# A minibinder against a Notoacmeibacter SIMPL domain-containing protein

The target is a SIMPL domain-containing protein from Notoacmeibacter.

Target sequence: MPRMALPLVLAAGFAVATSGPAVSQESEKPHIAVTAEGSATVVPDMAVTQFTVLREAPDTVEAMEDANQAMADVIEAMKGFGIAERDLQTAGFNVRPIYDHRRREPVDGSEPEGPRITGYAVSNTLTVRIRDLAKTGEVLTKAVELGVSADGNIQLTTAEPQAIIDEARRDAVEQAMAKAKTLAEAAGVSLGPIMSLSEGSYSRPPVPMARMEMAMADQGSAVPIEAGENEYTVNVTLKIAIDQPTD

Starting binder sequence: LSDSLPFNNIPIRIAKEKDGSLDVLIEGFGHYKGPPEEIDEFIDRVEEKIEPFPMTAKILKPILDDLRKLN

Predicted structure:
Amino acid sequence: MPRMALPLVLAAGFAVATSGPAVSQESEKPHIAVTAEGSATVVPDMAVTQFTVLREAPDTVEAMEDANQAMADVIEAMKGFGIAERDLQTAGFNVRPIYDHRRREPVDGSEPEGPRITGYAVSNTLTVRIRDLAKTGEVLTKAVELGVSADGNIQLTTAEPQAIIDEARRDAVEQAMAKAKTLAEAAGVSLGPIMSLSEGSYSRPPVPMARMEMAMADQGSAVPIEAGENEYTVNVTLKIAIDQPTD
Amino acid sequence: LSDSLPFNNIPIRIAKEKDGSLDVLIEGFGHYKGPPEEIDEFIDRVEEKIEPFPMTAKILKPILDDLRKLN
């Protein structure tokens, strides 16, 4: 079947081209489009923290050996607490020179010397998942005894996030369908089949400022935080067809 | 988005210096620098300050108890 549709439509439609938006009236089917947010509450049962191993020596090889030994000692100690290998992850390995930036005048009137290297620093980071919050103190103090630092935040989380995520997803879809139903009823139309449903994933940050503001107004520097429950949120976008009544 | 769910962090640093002294920073609750043998008074003050914050206290109390044992 030859389809000469292109030349016939364009050539014959010279006088009707601009007044023919009727051709584009079929570009979208009647629908309701809504967005909705679902949520679920979660209580933390796991802590995540980082330990930094930092070793310095005049020689790069010596500094690396010292850092590797310190890391091995920490990992062995964490395994001694019953922490599984999957909950121990090294990252952030870095080697950098240590400079002496003091200005030195040349003894013989030659060119001034620039900064000189006095040694090397090797750092590495161990991320530890602590599935028993009651052991957090023992883990931290043991790492400190082994000559590493617990730098940064103790991040609270949950070991099984999927159930909470799925609860929030169900809630988001329920909210989207409820919105669509309300709109359809107000417009005097009925809902048809779902045309599209998509998820935008994000989690809302904790809202500590409202709770912390009252407690710490008189401290002046850092504000204490409450580690309480968090709300996990999911956004969905729903397009659902509508049917107009004919009677 | 990872599989982890974010919560409040507890801003804390605990380090042992080369001379054997401790450097303990718990933001919002205090900062201690000194020998491990003299830390108990600092821990007592932190324990009083955390009482209004029950979940924070649940996390910090075991840590503070173990810091006393470094004496």

Every structure and every judgment of binding here comes from computation, not from experiment.

## The binder's first strand and nearby positions

The first variant, N9→D + R13→E + A15→F, ranks lower than the starting binder, which remains the current lead. The changes make the binder's first strand more acidic and add a bulky ring. Neither design is placed reliably on the target, so contacts cannot explain the drop.

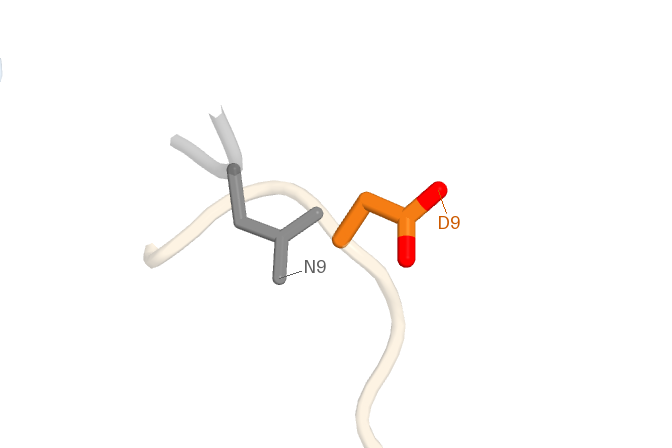
N9→D, with the old binder laid onto the new pose, the old side chain in gray and the new one in orange; target residues, blue in close-ups, are too distant to be drawn. Throughout, dashed lines are the polar contacts of just the one model drawn; the text follows the consensus of the predictions, so the two can differ.

I12→T is predicted to impair binding. It puts a smaller, more polar side chain in place of a hydrophobic one on the first strand. The binder's position is uncertain with either residue, which leaves the cause open.

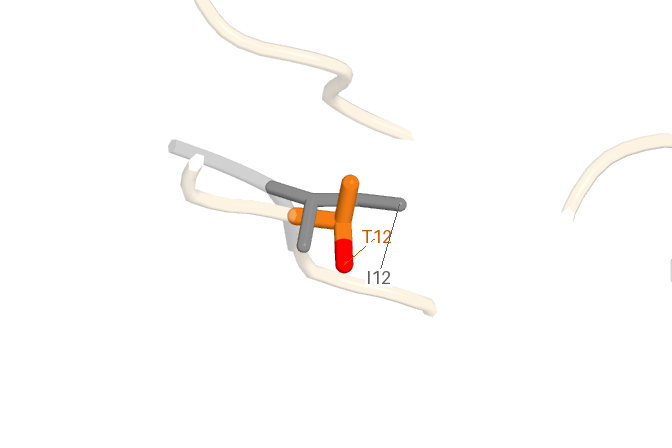
I12→T, with the old binder laid onto the new pose and no target residue near enough to draw.

The combination I12→T + E27→Y + F29→M + K49→N also ranks below the start. The added changes lie in a loop, the third strand and the first helix, respectively. They neither rescue the threonine nor settle the binder on the target.

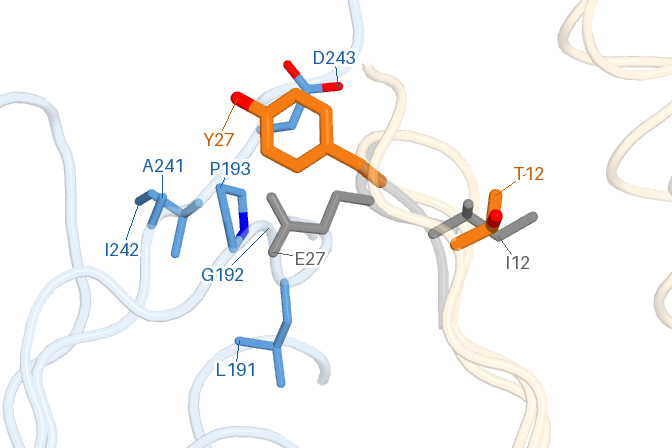
I12→T and E27→Y, with the old binder laid onto the new pose, near target L191, G192, P193 and I242.

## The second helix and the strand edge

D66→I leaves the ranking about the same and is not kept. An acid on the binder's second helix becomes a branched hydrophobic residue, but neither model gives a dependable interface to interpret.

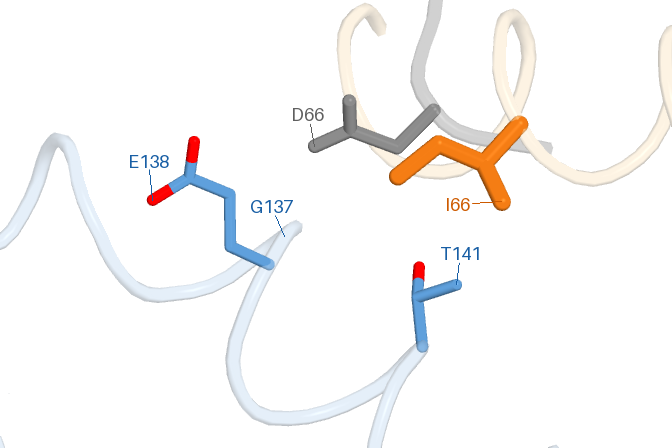
D66→I beside target G137, E138 and T141.

With I10→H, predicted binding is impaired. A polar ring replaces an aliphatic side chain on the first strand. The loss of hydrophobic character may matter, although the placement is too uncertain to tie this to a contact.

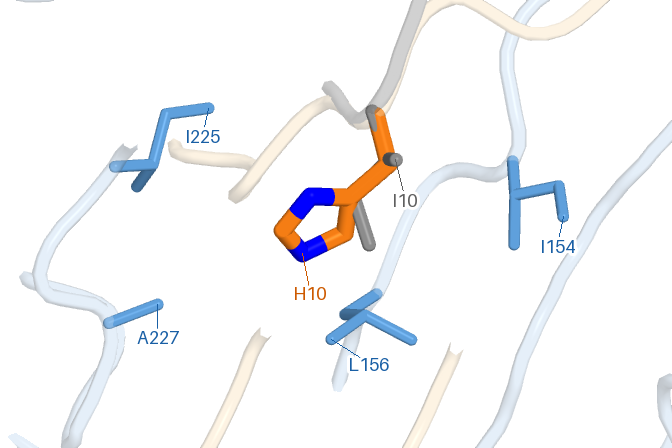
I10→H with target I154, L156, I225 and A227.

N9→M makes little difference to the ranking, so the start is still the current lead. Trading this strand's small amide for a flexible, nonpolar side chain does not resolve where the binder sits.

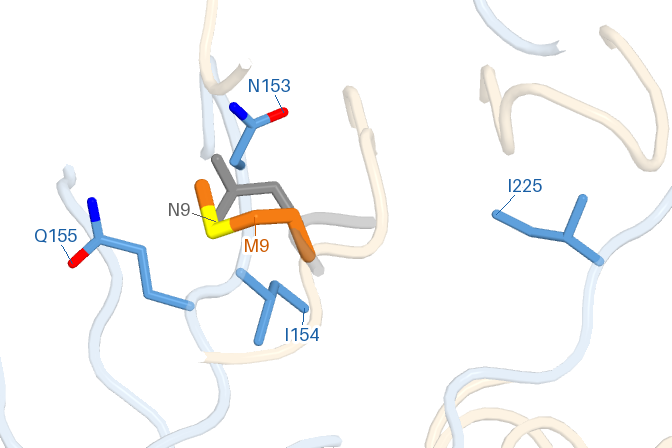
N9→M with target N153, I154, Q155 and I225.

N8→Y is predicted to improve binding, and this variant becomes the current lead. The binder now takes a defined position. Its Y8 forms a backbone hydrogen bond with target L156 and rests against that residue, while binder I12 and I14 pair their backbones with target G152 and A150. The first strand thus runs along the target as strands do in a β-sheet. Asparagine has the same backbone groups, so tyrosine plausibly helps through its larger nonpolar surface or its greater preference for strands.

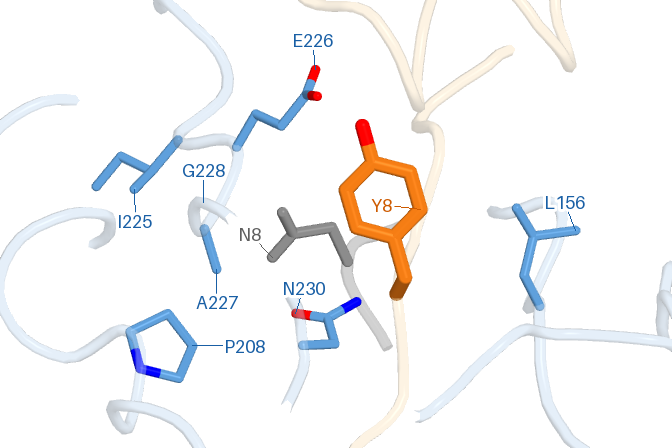
N8→Y with target L156, I225, E226 and neighboring residues.

## The paired strand and the loop before the second helix

I12→L + F53→L + K58→R ranks higher, and all three changes are carried forward. Binder L12 does what isoleucine did, bonding to the backbone of target G152 and lying against target I154. The other positions previously had no lasting contact: now L53, in the loop, meets target P224, I225 and E226, and R58, on the helix, reaches target L133.

The binder also shifts, bringing its M55 against target E226 and its I59 against target I154. A broader interface beyond the strand may explain the gain, but no single change can be credited.

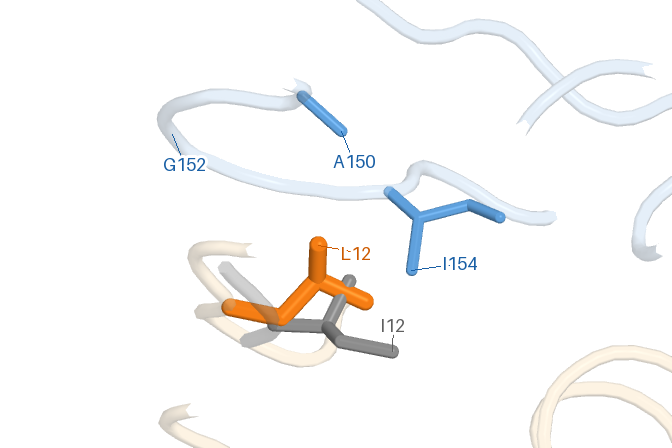
I12→L with target A150, G152 and I154.

L12→V + I14→V + L53→Y is predicted to impair binding. Binder V12 still touches target I154 but loses the backbone bond to target G152. V14 retains its contacts with target V144 and A150, while Y53 keeps target P224 and E226 but loses I225.

As the binder moves, its I10 gains target L156, but its P6, R58 and I59 part from target V42, L133 and I154, respectively. Poorer strand pairing and looser packing could both contribute, and the current lead stands.

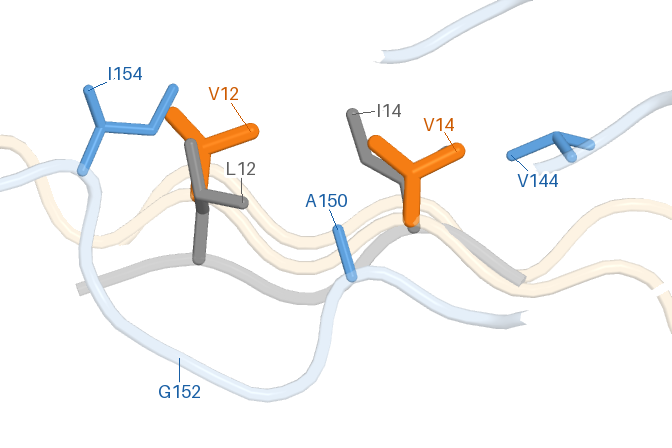
L12→V and I14→V with target V144, A150, G152 and I154.

## Around the two ends of the second helix

D66→S ranks higher and joins the current lead. The aspartate lay against target G137 and E138, with a hydrogen bond to the E138 backbone. Serine instead bonds to the backbone of target G137 and to target T141. Elsewhere, binder R13 comes against target D151.

A small hydroxyl side chain seems to suit this close approach to a target helix, and it avoids placing an acid beside a glutamate. Isoleucine also removed the charge without a gain, though in a binder that had no settled position.

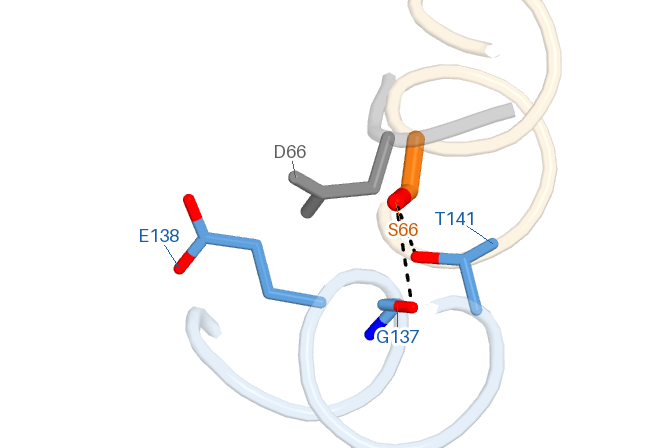
D66→S with target G137, E138 and T141.

Predicted binding is essentially unchanged by P52→G, which is not adopted. Neither residue holds a contact with the target from this loop position, consistent with the flat result. Binder Y8 regains packing against target L156, absent in the current lead, without evident benefit.

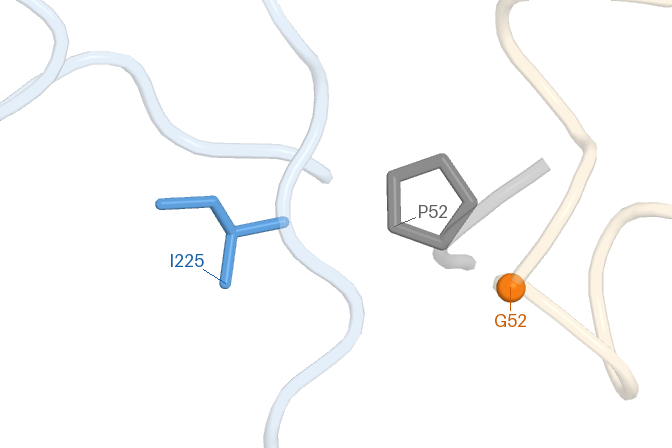
P52→G near target I225.

## The N-terminal segment and the helix face

Y8→N + P11→G + I59→V ranks lower than the current lead. Binder N8 keeps the backbone bond to target L156, and position 11 only grazes target G152 and N153 as either proline or glycine. On the helix, the shorter V59 retains target L156 but no longer reaches I154.

The binder shifts, and its L5 leaves target T158, P161 and Y232, while new contacts form with target A134, E138 and L140. Reduced hydrophobic packing or a more flexible strand may be responsible, but the changes cannot be separated.

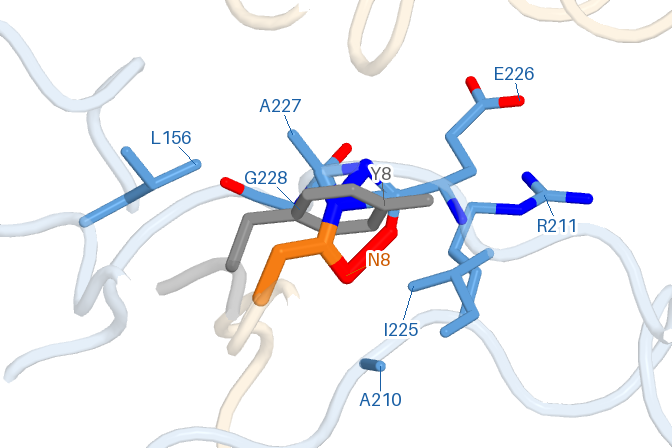
Y8→N, with the old binder laid onto the new pose, among target residues including L156, I225 and E226.

L5→S has no clear effect on predicted binding, and leucine stays. In the binder's N-terminal loop, L5 nestles among target T158, P161, I164, I165 and Y232, whereas serine merely brushes target T157. Binder Y8 picks up packing on target L156, which might compensate. Even so, the leucine's contacts appear less important than their extent suggests.

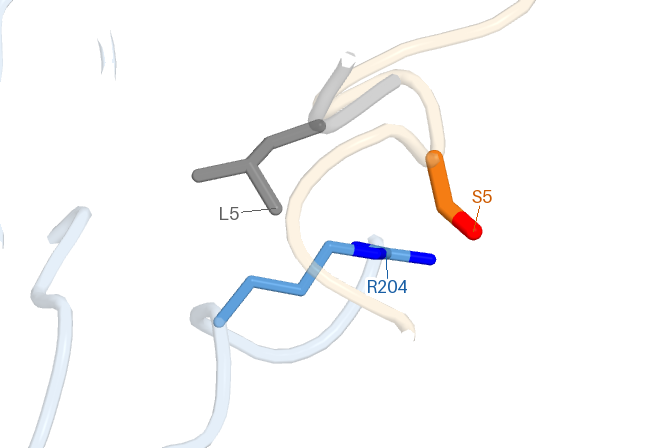
L5→S, with the old binder laid onto the new pose, near target R204.

R13→I + P52→W + M55→T ranks far lower. Binder I13 still touches target D151, and W52, like proline, finds no stable partner. At the start of the helix, T55 exchanges methionine's contact with target P44 for packing and hydrogen bonds with target E226. Binder S66 loses its hydrogen bond to target T141, though it packs there and gains a bond to the target E138 backbone.

These contacts do not readily explain so large a fall. Removing a positive charge beside target D151 or leaving a tryptophan exposed are possible costs, and the new hydrogen bonds do not rescue the variant.

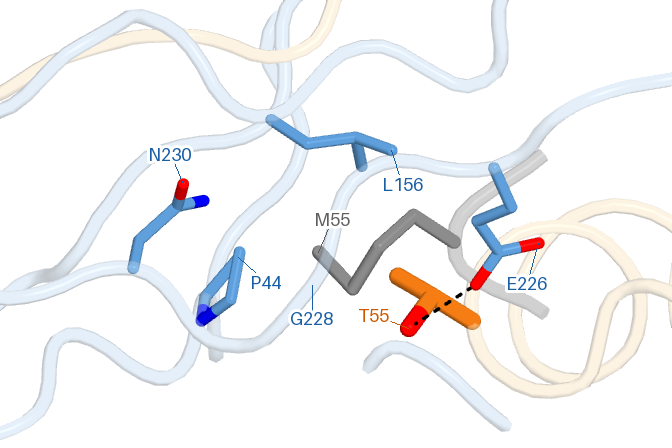
M55→T with target P44, L156, E226, G228 and N230.

## The ends of the paired strand and the adjoining helix

S2→N + F7→E + Y8→L + K16→I is predicted to improve binding and becomes the current lead. Binder N2 makes only a glancing contact with target Y232, where serine had nothing steady. E7 gives up phenylalanine's packing on target V42 to lie against target Q155 and T157 and hydrogen-bond with both. L8 keeps the backbone bond to target L156 and also packs against it.

At the strand's other end, I16 sits on target V144, whereas lysine only skimmed target V144 and E145. Binder I59 gains target A47, and R13 loses its packing on target D151. Matching polar with polar and aliphatic with aliphatic is a likely reason for the gain, which belongs to the changes as a group.

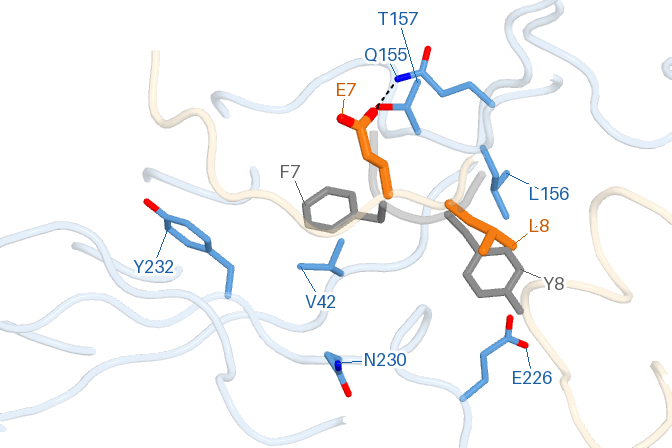
Y8→L and F7→E with target residues including V42, Q155, L156 and T157.

S4→H + A15→Q + I63→N is predicted to impair binding severely. In the current lead, binder S4 lightly touches target S203, R204 and Y232, A15 rests on target S149, and I63 packs against target T136 and L140. The variant can no longer be placed with confidence. A polar amide at the hydrophobic contact between the helices is a plausible cause, but the larger side chains at binder positions 4 and 15 could also contribute.

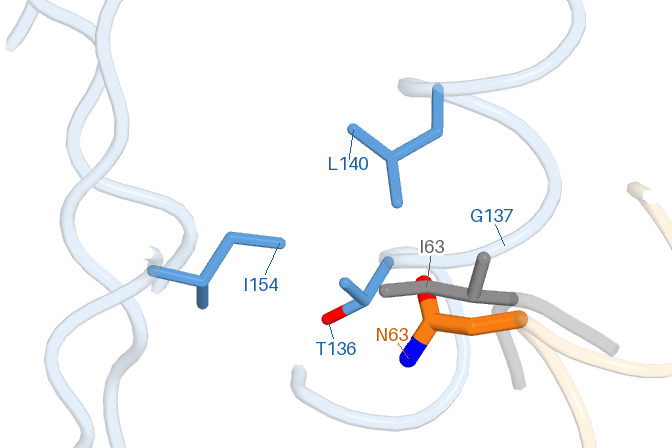
I63→N with target T136, G137, L140 and I154.

L8→V ranks about level with the current lead and is not carried forward. Valine preserves both the backbone bond and the packing with target L156, suggesting that either aliphatic residue serves. Binder D3, P6 and E7 gain target P161, Q155 and P44, respectively, while L5 loses target P161, I164 and Y232. The N-terminal loop again seems able to rearrange at little cost.

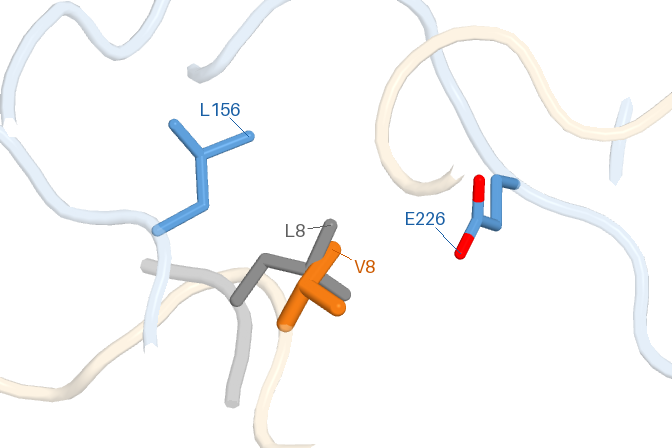
L8→V with target L156 and E226.

## The whole interface

The best design overall carries S2→N + F7→E + N8→L + I12→L + K16→I + F53→L + K58→R + D66→S. It ranks far higher than the start, and its interface is predicted with confidence.

Final binder sequence: LNDSLPELNIPLRIAIEKDGSLDVLIEGFGHYKGPPEEIDEFIDRVEEKIEPLPMTARILKPILDSLRKLN

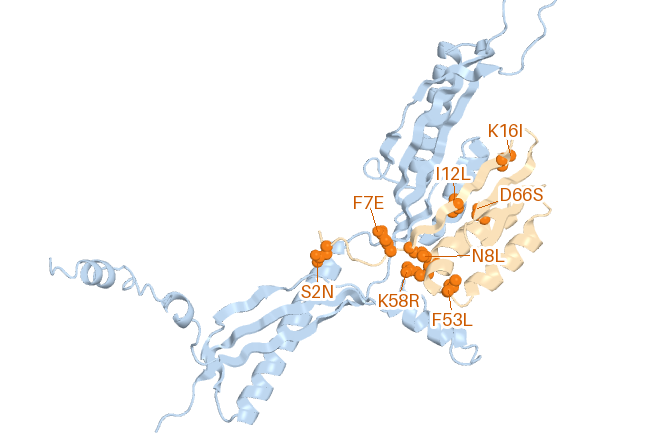
The final complex, with the target in pale blue, the binder in pale orange and side chains that differ from the start as orange spheres.

The predictions favor a binder strand that pairs with the target's A150 to L156 segment. Binder positions 8, 10, 12 and 14 make backbone bonds to target L156, I154, G152 and A150, respectively. Hydrophobic side chains suit this row: leucine or valine at 8, isoleucine at 10 and 14, and leucine at 12, with I16 extending the packing at target V144. Polar partners complete the strand region, with binder E7 bonding to target Q155 and T157, and binder R13 forming a salt bridge with target D151 in the final model.

They also favor a helix alongside that strand, with binder I59 against target A47, I154 and L156, and binder I63 against target T136 and L140. A small hydroxyl at binder position 66 fits target G137 and T141. Binder residues 53 to 56 gather around target E226, while binder M55 and R58 engage target P44. Binder positions 5 and 52 are more forgiving, tolerating serine and glycine, respectively.

The clearest substitutions to avoid are histidine at binder position 10 and threonine at 12, each of which ranks lower on its own in the starting design. With less certainty, because the changes come in groups, the predictions also disfavor shortening the binder's side chains at 12 and 59, removing the positive charge at 13, and making position 63 polar.